Researcher: The target is the histidine-containing phosphotransfer protein from Micromonas.

Target sequence: MGKTKKTLEELEDERSALEQEAYDEKTKLLNRSQFQELLELQNEEEPEFVAEIVEMYLADAKEMLNELSKLFSEEKVKEAEDGKPNYNTVRAVLHKLKGSSSTFGADGVQQKCEELREHCINEDLDKCRTGEGSLEELQSNVDILSEFLAKYTAKIKEIYELSQEAKADE

Starting minibinder: PSARMRKALSLVERLFERVLELIERRREAYEAGGEDPEELEAEERAMLERFGYMVDMILDVARRAERQ

The predicted pose of the binder on its target:
């Protein structure tokens, strides 16, 4: 009754299953061709390259979402002379987030950025905060993407480490 | 430039190297059996645009850290 260590084949199957879940039309988390294009940048000489990019994106997205949350907060809206969020600043942050999300083919996040931008153009504060196309939904989509990317890069690292163990045993 | 900006520029340089290698691999595959050179060029432009956003992100993160 020993422990069973996963094989490279089992780990690769798990990585592939994560990808298929993200590409599923019901989730629409990632665009297959665009995400695969990012993965093609990875090589054996720098096995952490994609993970490095992912970590930078996640930190940047977290900061942008925190900024958006502050811009829509009752505190900031109350401080404004007209009682409105700074919609120009909101749209600038959304533009950046949409752009950086495109590097991963993050179709879901890009769509939520666009929907929130539309509410901002209409200056519909209630719809900007909650409901369909709101900051709440954008935050949820980024959280889902972040969880996927963290799992995916951890799986890549696990596969790489196991492959290096196999080479050392040769 | 600061240590953080130097790291960011190094990452951008490595990114460009990887993108150029990818473009070369795709052109070699096209020459081996590709059908439409205009489609290849359009795909390369779209790819370069997406990696341009990645460069912007890397530099923005570094600039933001310097202002803190």

Modeller: All structures and binding changes discussed here are computed predictions, not laboratory measurements.

Researcher: Relative to the starting design, would F51Y be expected to raise or lower binding?

Modeller: Raise it, most likely. On the binder's second helix, F51 rests against target L41. Tyrosine keeps that contact, reaches target T103 and hydrogen-bonds to target E37, so its hydroxyl plausibly adds a polar anchor while the ring goes on packing. Elsewhere, binder V19 meets target L41, binder Y53 meets target H95, and the backbone of binder R50 bonds to target T103. This mutant becomes the incumbent, the design that further mutations build on.

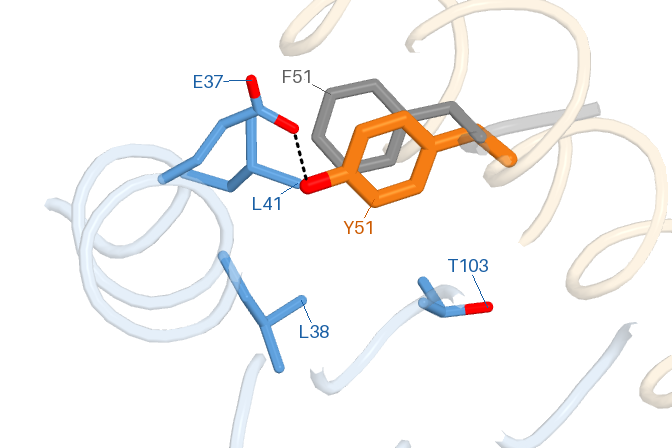
F51Y beside target E37, L38, L41 and T103, with the old side chain gray, the new one orange and target residues blue. In every panel, a dashed line is a polar contact in that particular model; the text goes by what most predictions agree on, which may be fewer bonds.

Researcher: Does R18A weaken or strengthen binding?

Modeller: Neither; predicted binding is steady. R18, on the binder's first helix, lies against target L41 and E46, forms a salt bridge with E46, and hydrogen-bonds to the target's N43 and L41 backbone. Alanine retains only the packing against L41. The polar links apparently add little net benefit, perhaps because water competes for them. The incumbent keeps arginine.

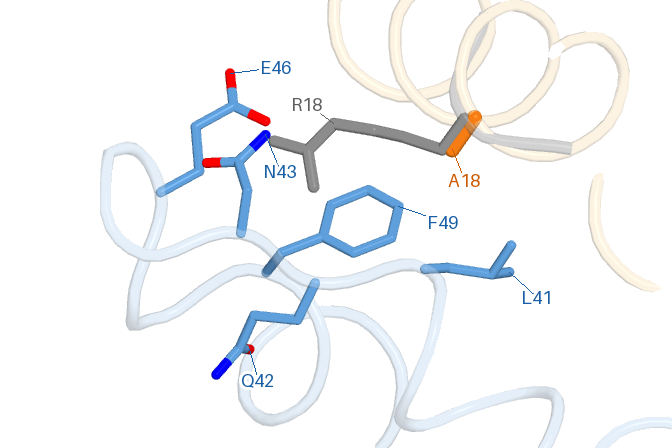
R18A with target L41, Q42, N43, E46 and F49.

Researcher: What's M57K likely to do to binding?

Modeller: Likely diminish it, and by a large predicted margin. From the second helix, binder M57 nestles among target M56, Y57, D60 and S100. Lysine only grazes target G99, S100 and T103. Contacts shift elsewhere too: binder R4 gains a salt bridge to target E63, while binder V19 leaves target L41. I infer that a charged tip is a poor substitute for a nonpolar chain here, even with an acidic target residue nearby. M57 stays.

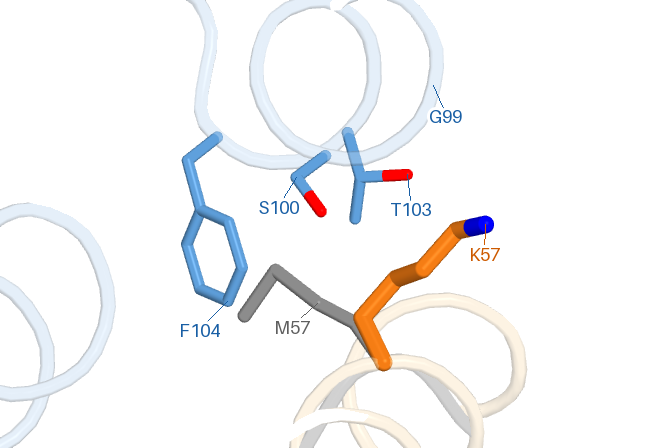
M57K with target G99, S100, T103 and F104, the old binder laid onto the new pose.

Researcher: How would you rate E39A as a modification?

Modeller: Neutral for predicted binding, most likely. Position 39 is on the binder's second helix, and neither glutamate nor alanine makes a lasting contact with the target there. Removing the charge appears to matter little, and the mutation is not carried forward.

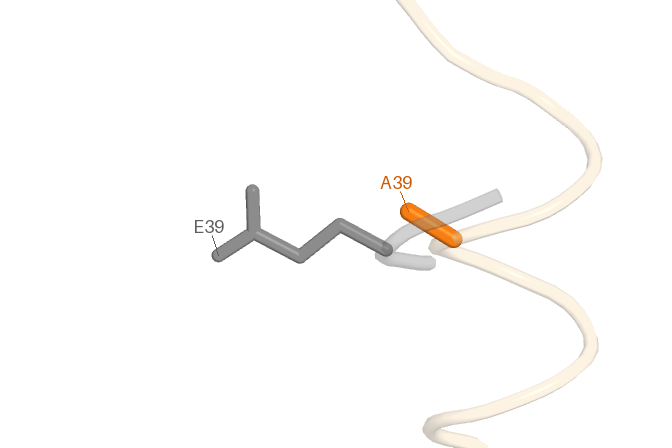
E39A, with no target residue close enough to be drawn.

Researcher: Is the V19I mutant worse at binding than the incumbent?

Modeller: No, they're predicted to be comparable. Binder V19, on the first helix, leans on target L41, and isoleucine does the same. Both are branched and nonpolar, which suits a leucine partner, and the extra carbon finds no new one. Binder R50 loses its packing against target T103 at no evident cost. Valine stays.

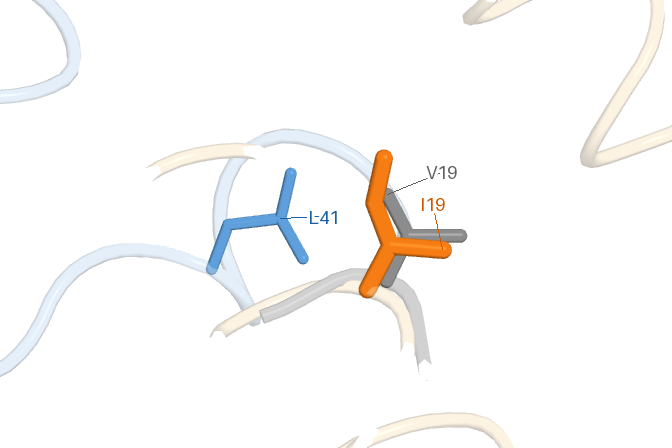
V19I beside target L41.

Researcher: Is R14K tolerated without loss of affinity?

Modeller: Yes, with predicted affinity unchanged. Binder R14, on the first helix, forms a salt bridge with target E46. Lysine preserves the bridge and also lies against that glutamate, suggesting that either positive side chain serves. The incumbent still carries only F51Y.

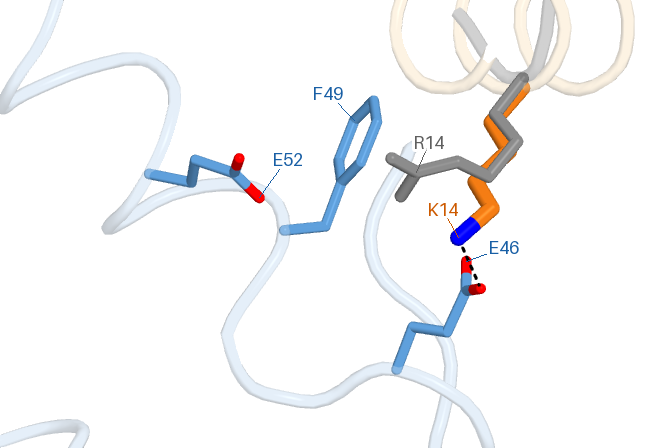
R14K with target E46, F49 and E52.

Researcher: Relative to the incumbent, would Y51H be expected to raise or lower binding?

Modeller: Lower it, most likely. Histidine still touches target L41, but lacks tyrosine's hydrogen bond to target E37 and its contact with target T103. Binder V19 also parts from L41, and a new bond from binder R25 to the target's E40 backbone does not make up the difference. The smaller ring probably cannot span the same partners. Y51 is retained.

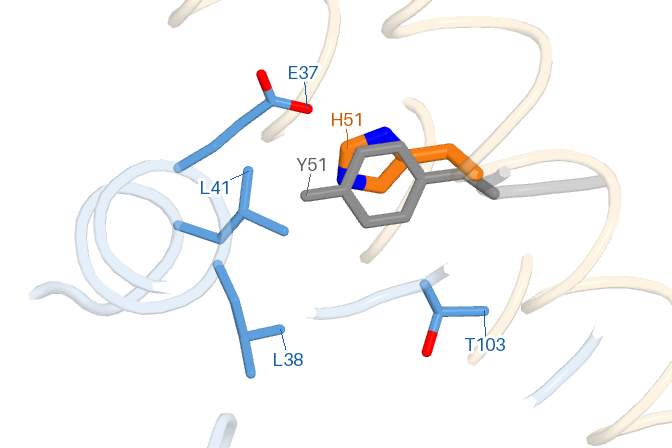
Y51H with target E37, L38, L41 and T103.

Researcher: Does M47H weaken or strengthen binding?

Modeller: It weakens predicted binding greatly. Binder M47, on the second helix, lies against target E37. Histidine keeps that contact and even adds a hydrogen bond to it, so the local contacts don't explain the drop. The cost may lie elsewhere, as binder V19, R26 and R50 lose their packing against target L41, E37 and Q34, respectively. A rigid ring may fit among its neighbours less easily than flexible methionine, which stays.

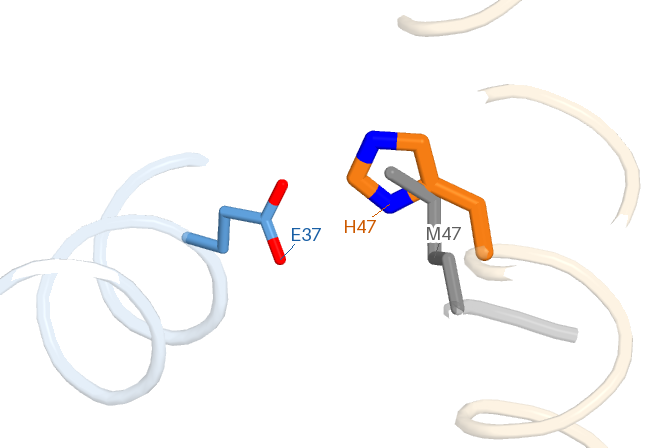
M47H beside target E37.

Researcher: What's M54G likely to do to binding?

Modeller: Likely enhance it, according to the prediction. Binder M54, on the second helix, sits against target I53 and T103. Glycine gives up that packing, and its backbone hydrogen-bonds to T103 instead. Binder Y51 gains a bond to the target's L38 backbone, and binder R64 gains a salt bridge to target E63, though it also nears the like-charged target K96.

Glycine usually destabilizes a helix, but here removing bulk may let the helix settle closer to the target. The mutant, carrying F51Y and M54G, becomes the incumbent.

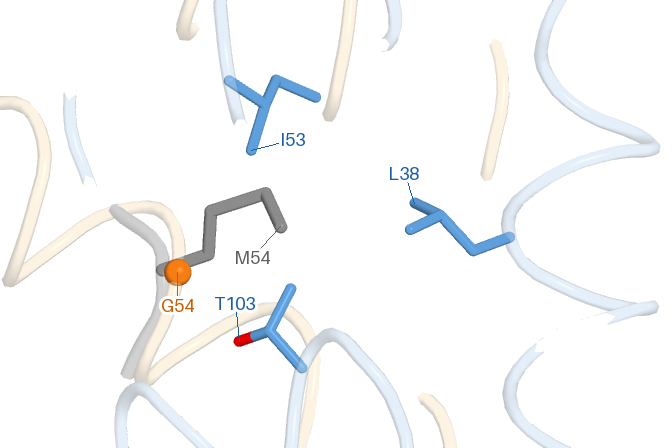
M54G with target L38, I53 and T103.

Researcher: How would you rate M57I?

Modeller: Harmful to predicted binding, most likely. Isoleucine keeps methionine's contacts with target M56, Y57 and S100 but misses target D60, which now has the binder's own negatively charged D60 close by. Binder L11 also loses target E52 and I53, and binder Y53 loses target H95. Being nonpolar seems insufficient here; methionine's longer, unbranched shape probably matters too. M57 stays.

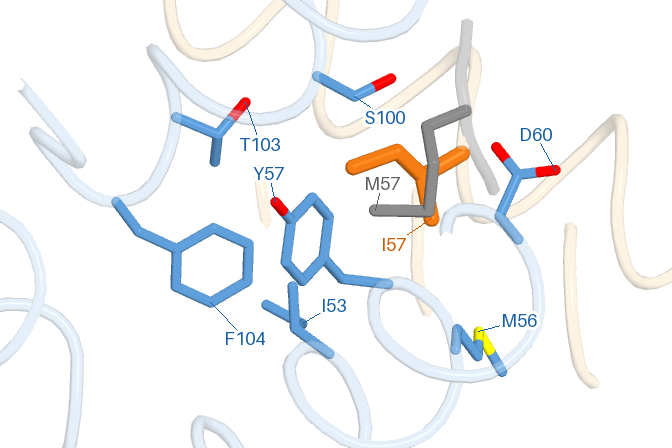
M57I with target residues including M56, Y57, D60 and S100.

Researcher: With G54 in place, is the R18A mutant worse at binding than the incumbent?

Modeller: No, they're expected to be comparable. Alanine again keeps only the packing against target L41, giving up the bond to its backbone, the salt bridge to target E46 and the packing against target E46 and F49. Binder R64 also loses its bridge to target E63. Arginine at 18 looks dispensable in both backgrounds, but with no gain, the incumbent stands.

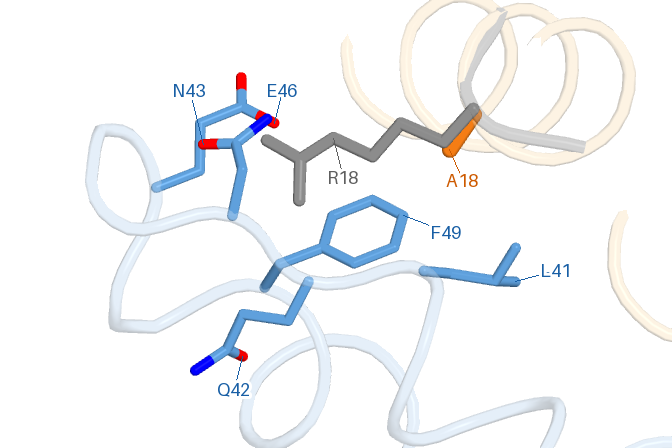
R18A with target L41, Q42, N43, E46 and F49.

Researcher: Is V19E tolerated without loss of affinity?

Modeller: No, predicted affinity falls sharply. Binder V19 rests on target L41, whereas the glutamate mutant cannot be placed reliably on the target, so its contacts are unknown. A reasonable inference is that a charge is costly against this leucine, where nonpolar valine and isoleucine both fit. V19 is kept.

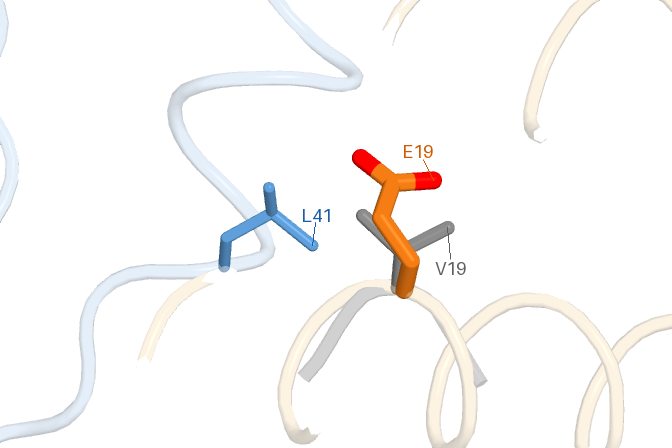
V19E beside target L41, the mutant laid onto the earlier design's pose.

Researcher: Would the binder mutation D60E be expected to raise or lower binding?

Modeller: Neither; it would likely leave modelled binding unchanged. Binder D60, on the second helix, forms a salt bridge with target K96. The longer glutamate loses it and just brushes target D60. Meanwhile, binder R64 loses both its bridge to target E63 and its unfavorable closeness to target K96. These effects may offset each other, or each may be small. Aspartate stays.

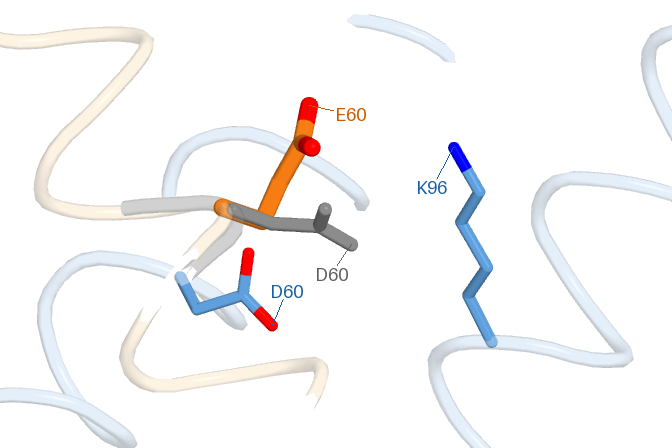
Binder D60E with target D60 and K96.

Researcher: Does R18N weaken or strengthen binding?

Modeller: Neither; computed binding holds steady. Like arginine, asparagine bonds to the target's L41 backbone and touches target L41 and F49. A hydrogen bond to target E46 replaces the salt bridge, and binder R64 loses its bridge to target E63. As with alanine, position 18 seems not to need a charge. The incumbent is unchanged.

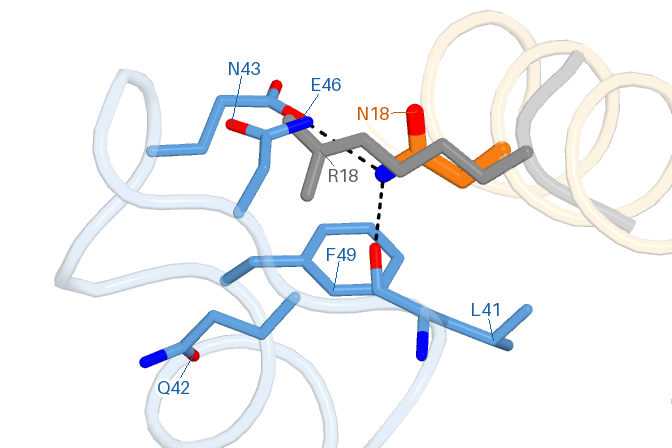
R18N with target L41, Q42, N43, E46 and F49.

Researcher: What's Y51V likely to do to binding?

Modeller: Likely diminish it, with a large predicted loss. In the incumbent, Y51 fits against target E37, L38, L41 and T103, hydrogen-bonding to E37 and the L38 backbone. Valine makes no persistent contact with the target. It is hydrophobic, but presumably too short to reach this site, and it has no hydroxyl to offer. Tyrosine stays.

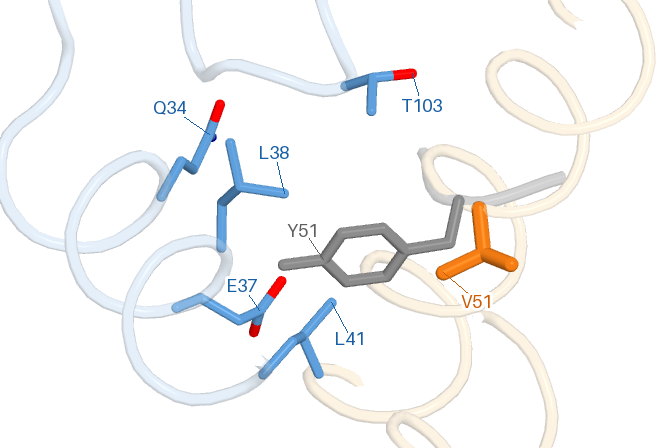
Y51V with target Q34, E37, L38, L41 and T103.

Researcher: How would you rate V61A?

Modeller: Neutral, most likely, in the prediction. Binder V61, toward the end of the second helix, rests on target M56 and D60, which alanine only skims. The bridge from binder R64 to target E63 also goes. This packing appears less important than that of binder M57 against the same residues. The incumbent keeps V61.

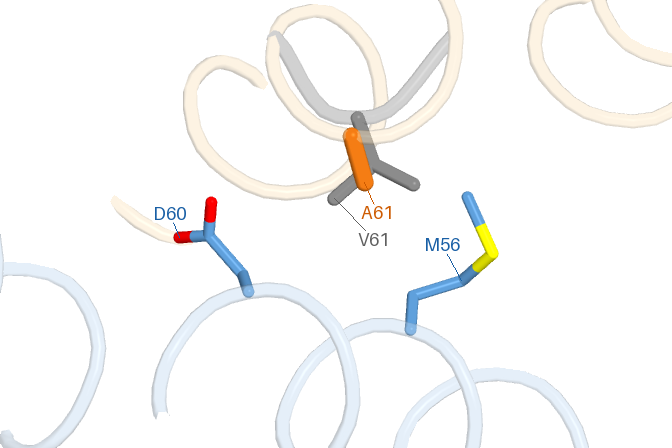
V61A with target M56 and D60.

Researcher: Is the R18K mutant worse at binding than the incumbent?

Modeller: No, their predicted binding is comparable. Lysine reproduces most of what arginine does: the salt bridge to target E46, the bond to the target's L41 backbone, and packing against target L41 and F49. That fits a position that also accepts much less similar residues. R18 stays.

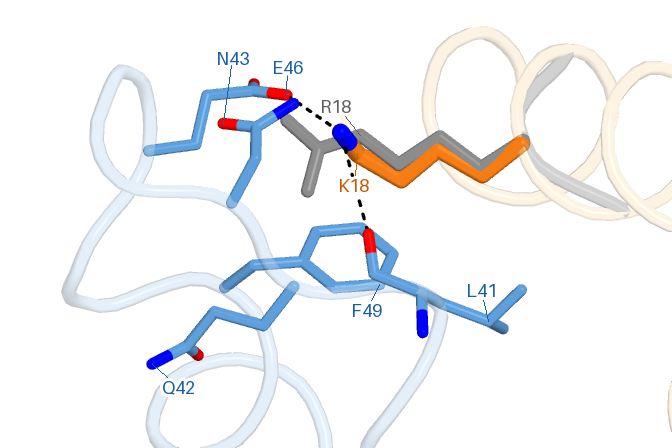
R18K with target L41, Q42, N43, E46 and F49.

Researcher: Is L15I tolerated without loss of affinity?

Modeller: Yes, with expected affinity unchanged. Binder L15, on the first helix, lies against the ring of target F49. Isoleucine keeps that contact and also reaches target I53. Either side chain seems to suit this hydrophobic patch, and the added contact brings no clear benefit, so leucine is retained.

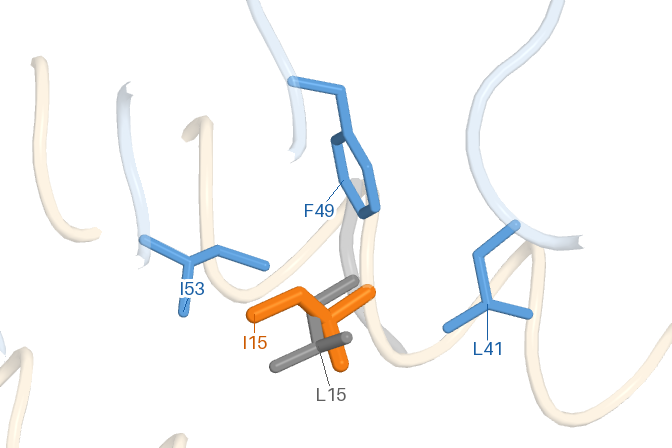
L15I with target L41, F49 and I53.

Researcher: Relative to the incumbent, would Y51T be expected to raise or lower binding?

Modeller: Lower it, most likely. Threonine holds none of tyrosine's contacts with target E37, L38, L41 and T103. Binder R26 and Y53 also lose their packing against target E37 and H95, respectively, and binder R64 loses its bridge to target E63. A hydroxyl apparently helps only on a side chain long enough to deliver it. The contacts don't explain why valine fares worse still. Y51 stays.

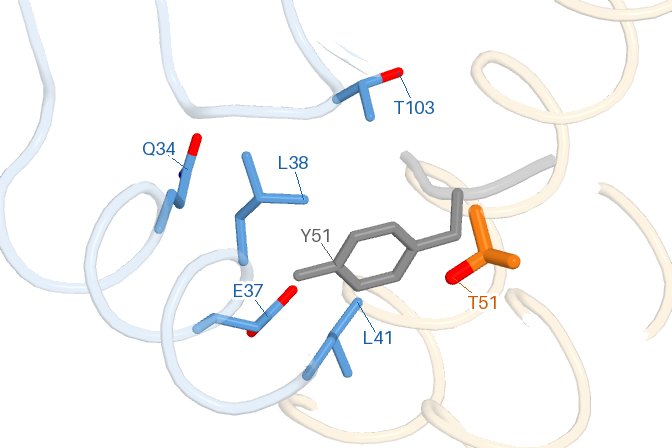
Y51T with target Q34, E37, L38, L41 and T103.

Researcher: Which design comes out best overall?

Modeller: The incumbent with F51Y and M54G. It is predicted to bind far better than the starting design, and its interface is modelled with confidence.

Final sequence: PSARMRKALSLVERLFERVLELIERRREAYEAGGEDPEELEAEERAMLERYGYGVDMILDVARRAERQ

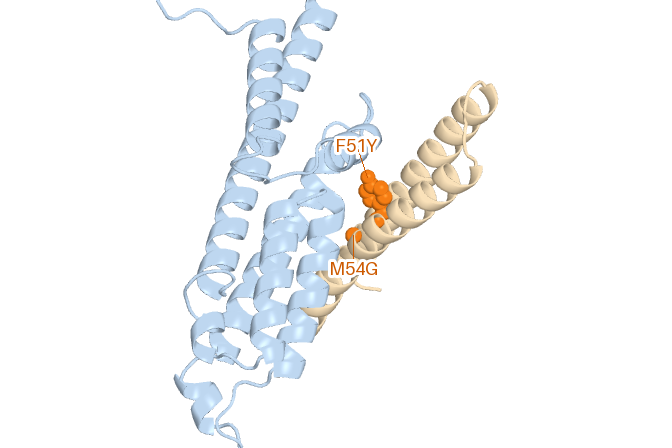
The whole final complex, with the target pale blue, the binder pale orange and the changes F51Y and M54G marked by orange spheres.

Researcher: What does this target want from a binder?

Modeller: The predictions favor a closely fitting second helix. They prefer tyrosine at binder position 51, spanning target E37, L38, L41 and T103, and glycine over methionine at 54, where the backbone bonds to target T103. Flexible methionine is preferred to the alternatives tried at 47, against target E37, and at 57, among target M56, Y57, D60 and S100. On the first helix, they favor valine or isoleucine at 19 against target L41, and accept leucine or isoleucine at 15 against target F49.

There is more freedom at binder positions 14, 18, 39, 60 and 61, where the mutations tried leave predicted binding about the same, even when salt bridges disappear. The predictions argue against glutamate at 19, histidine at 47, lysine or isoleucine at 57, and shorter side chains at 51.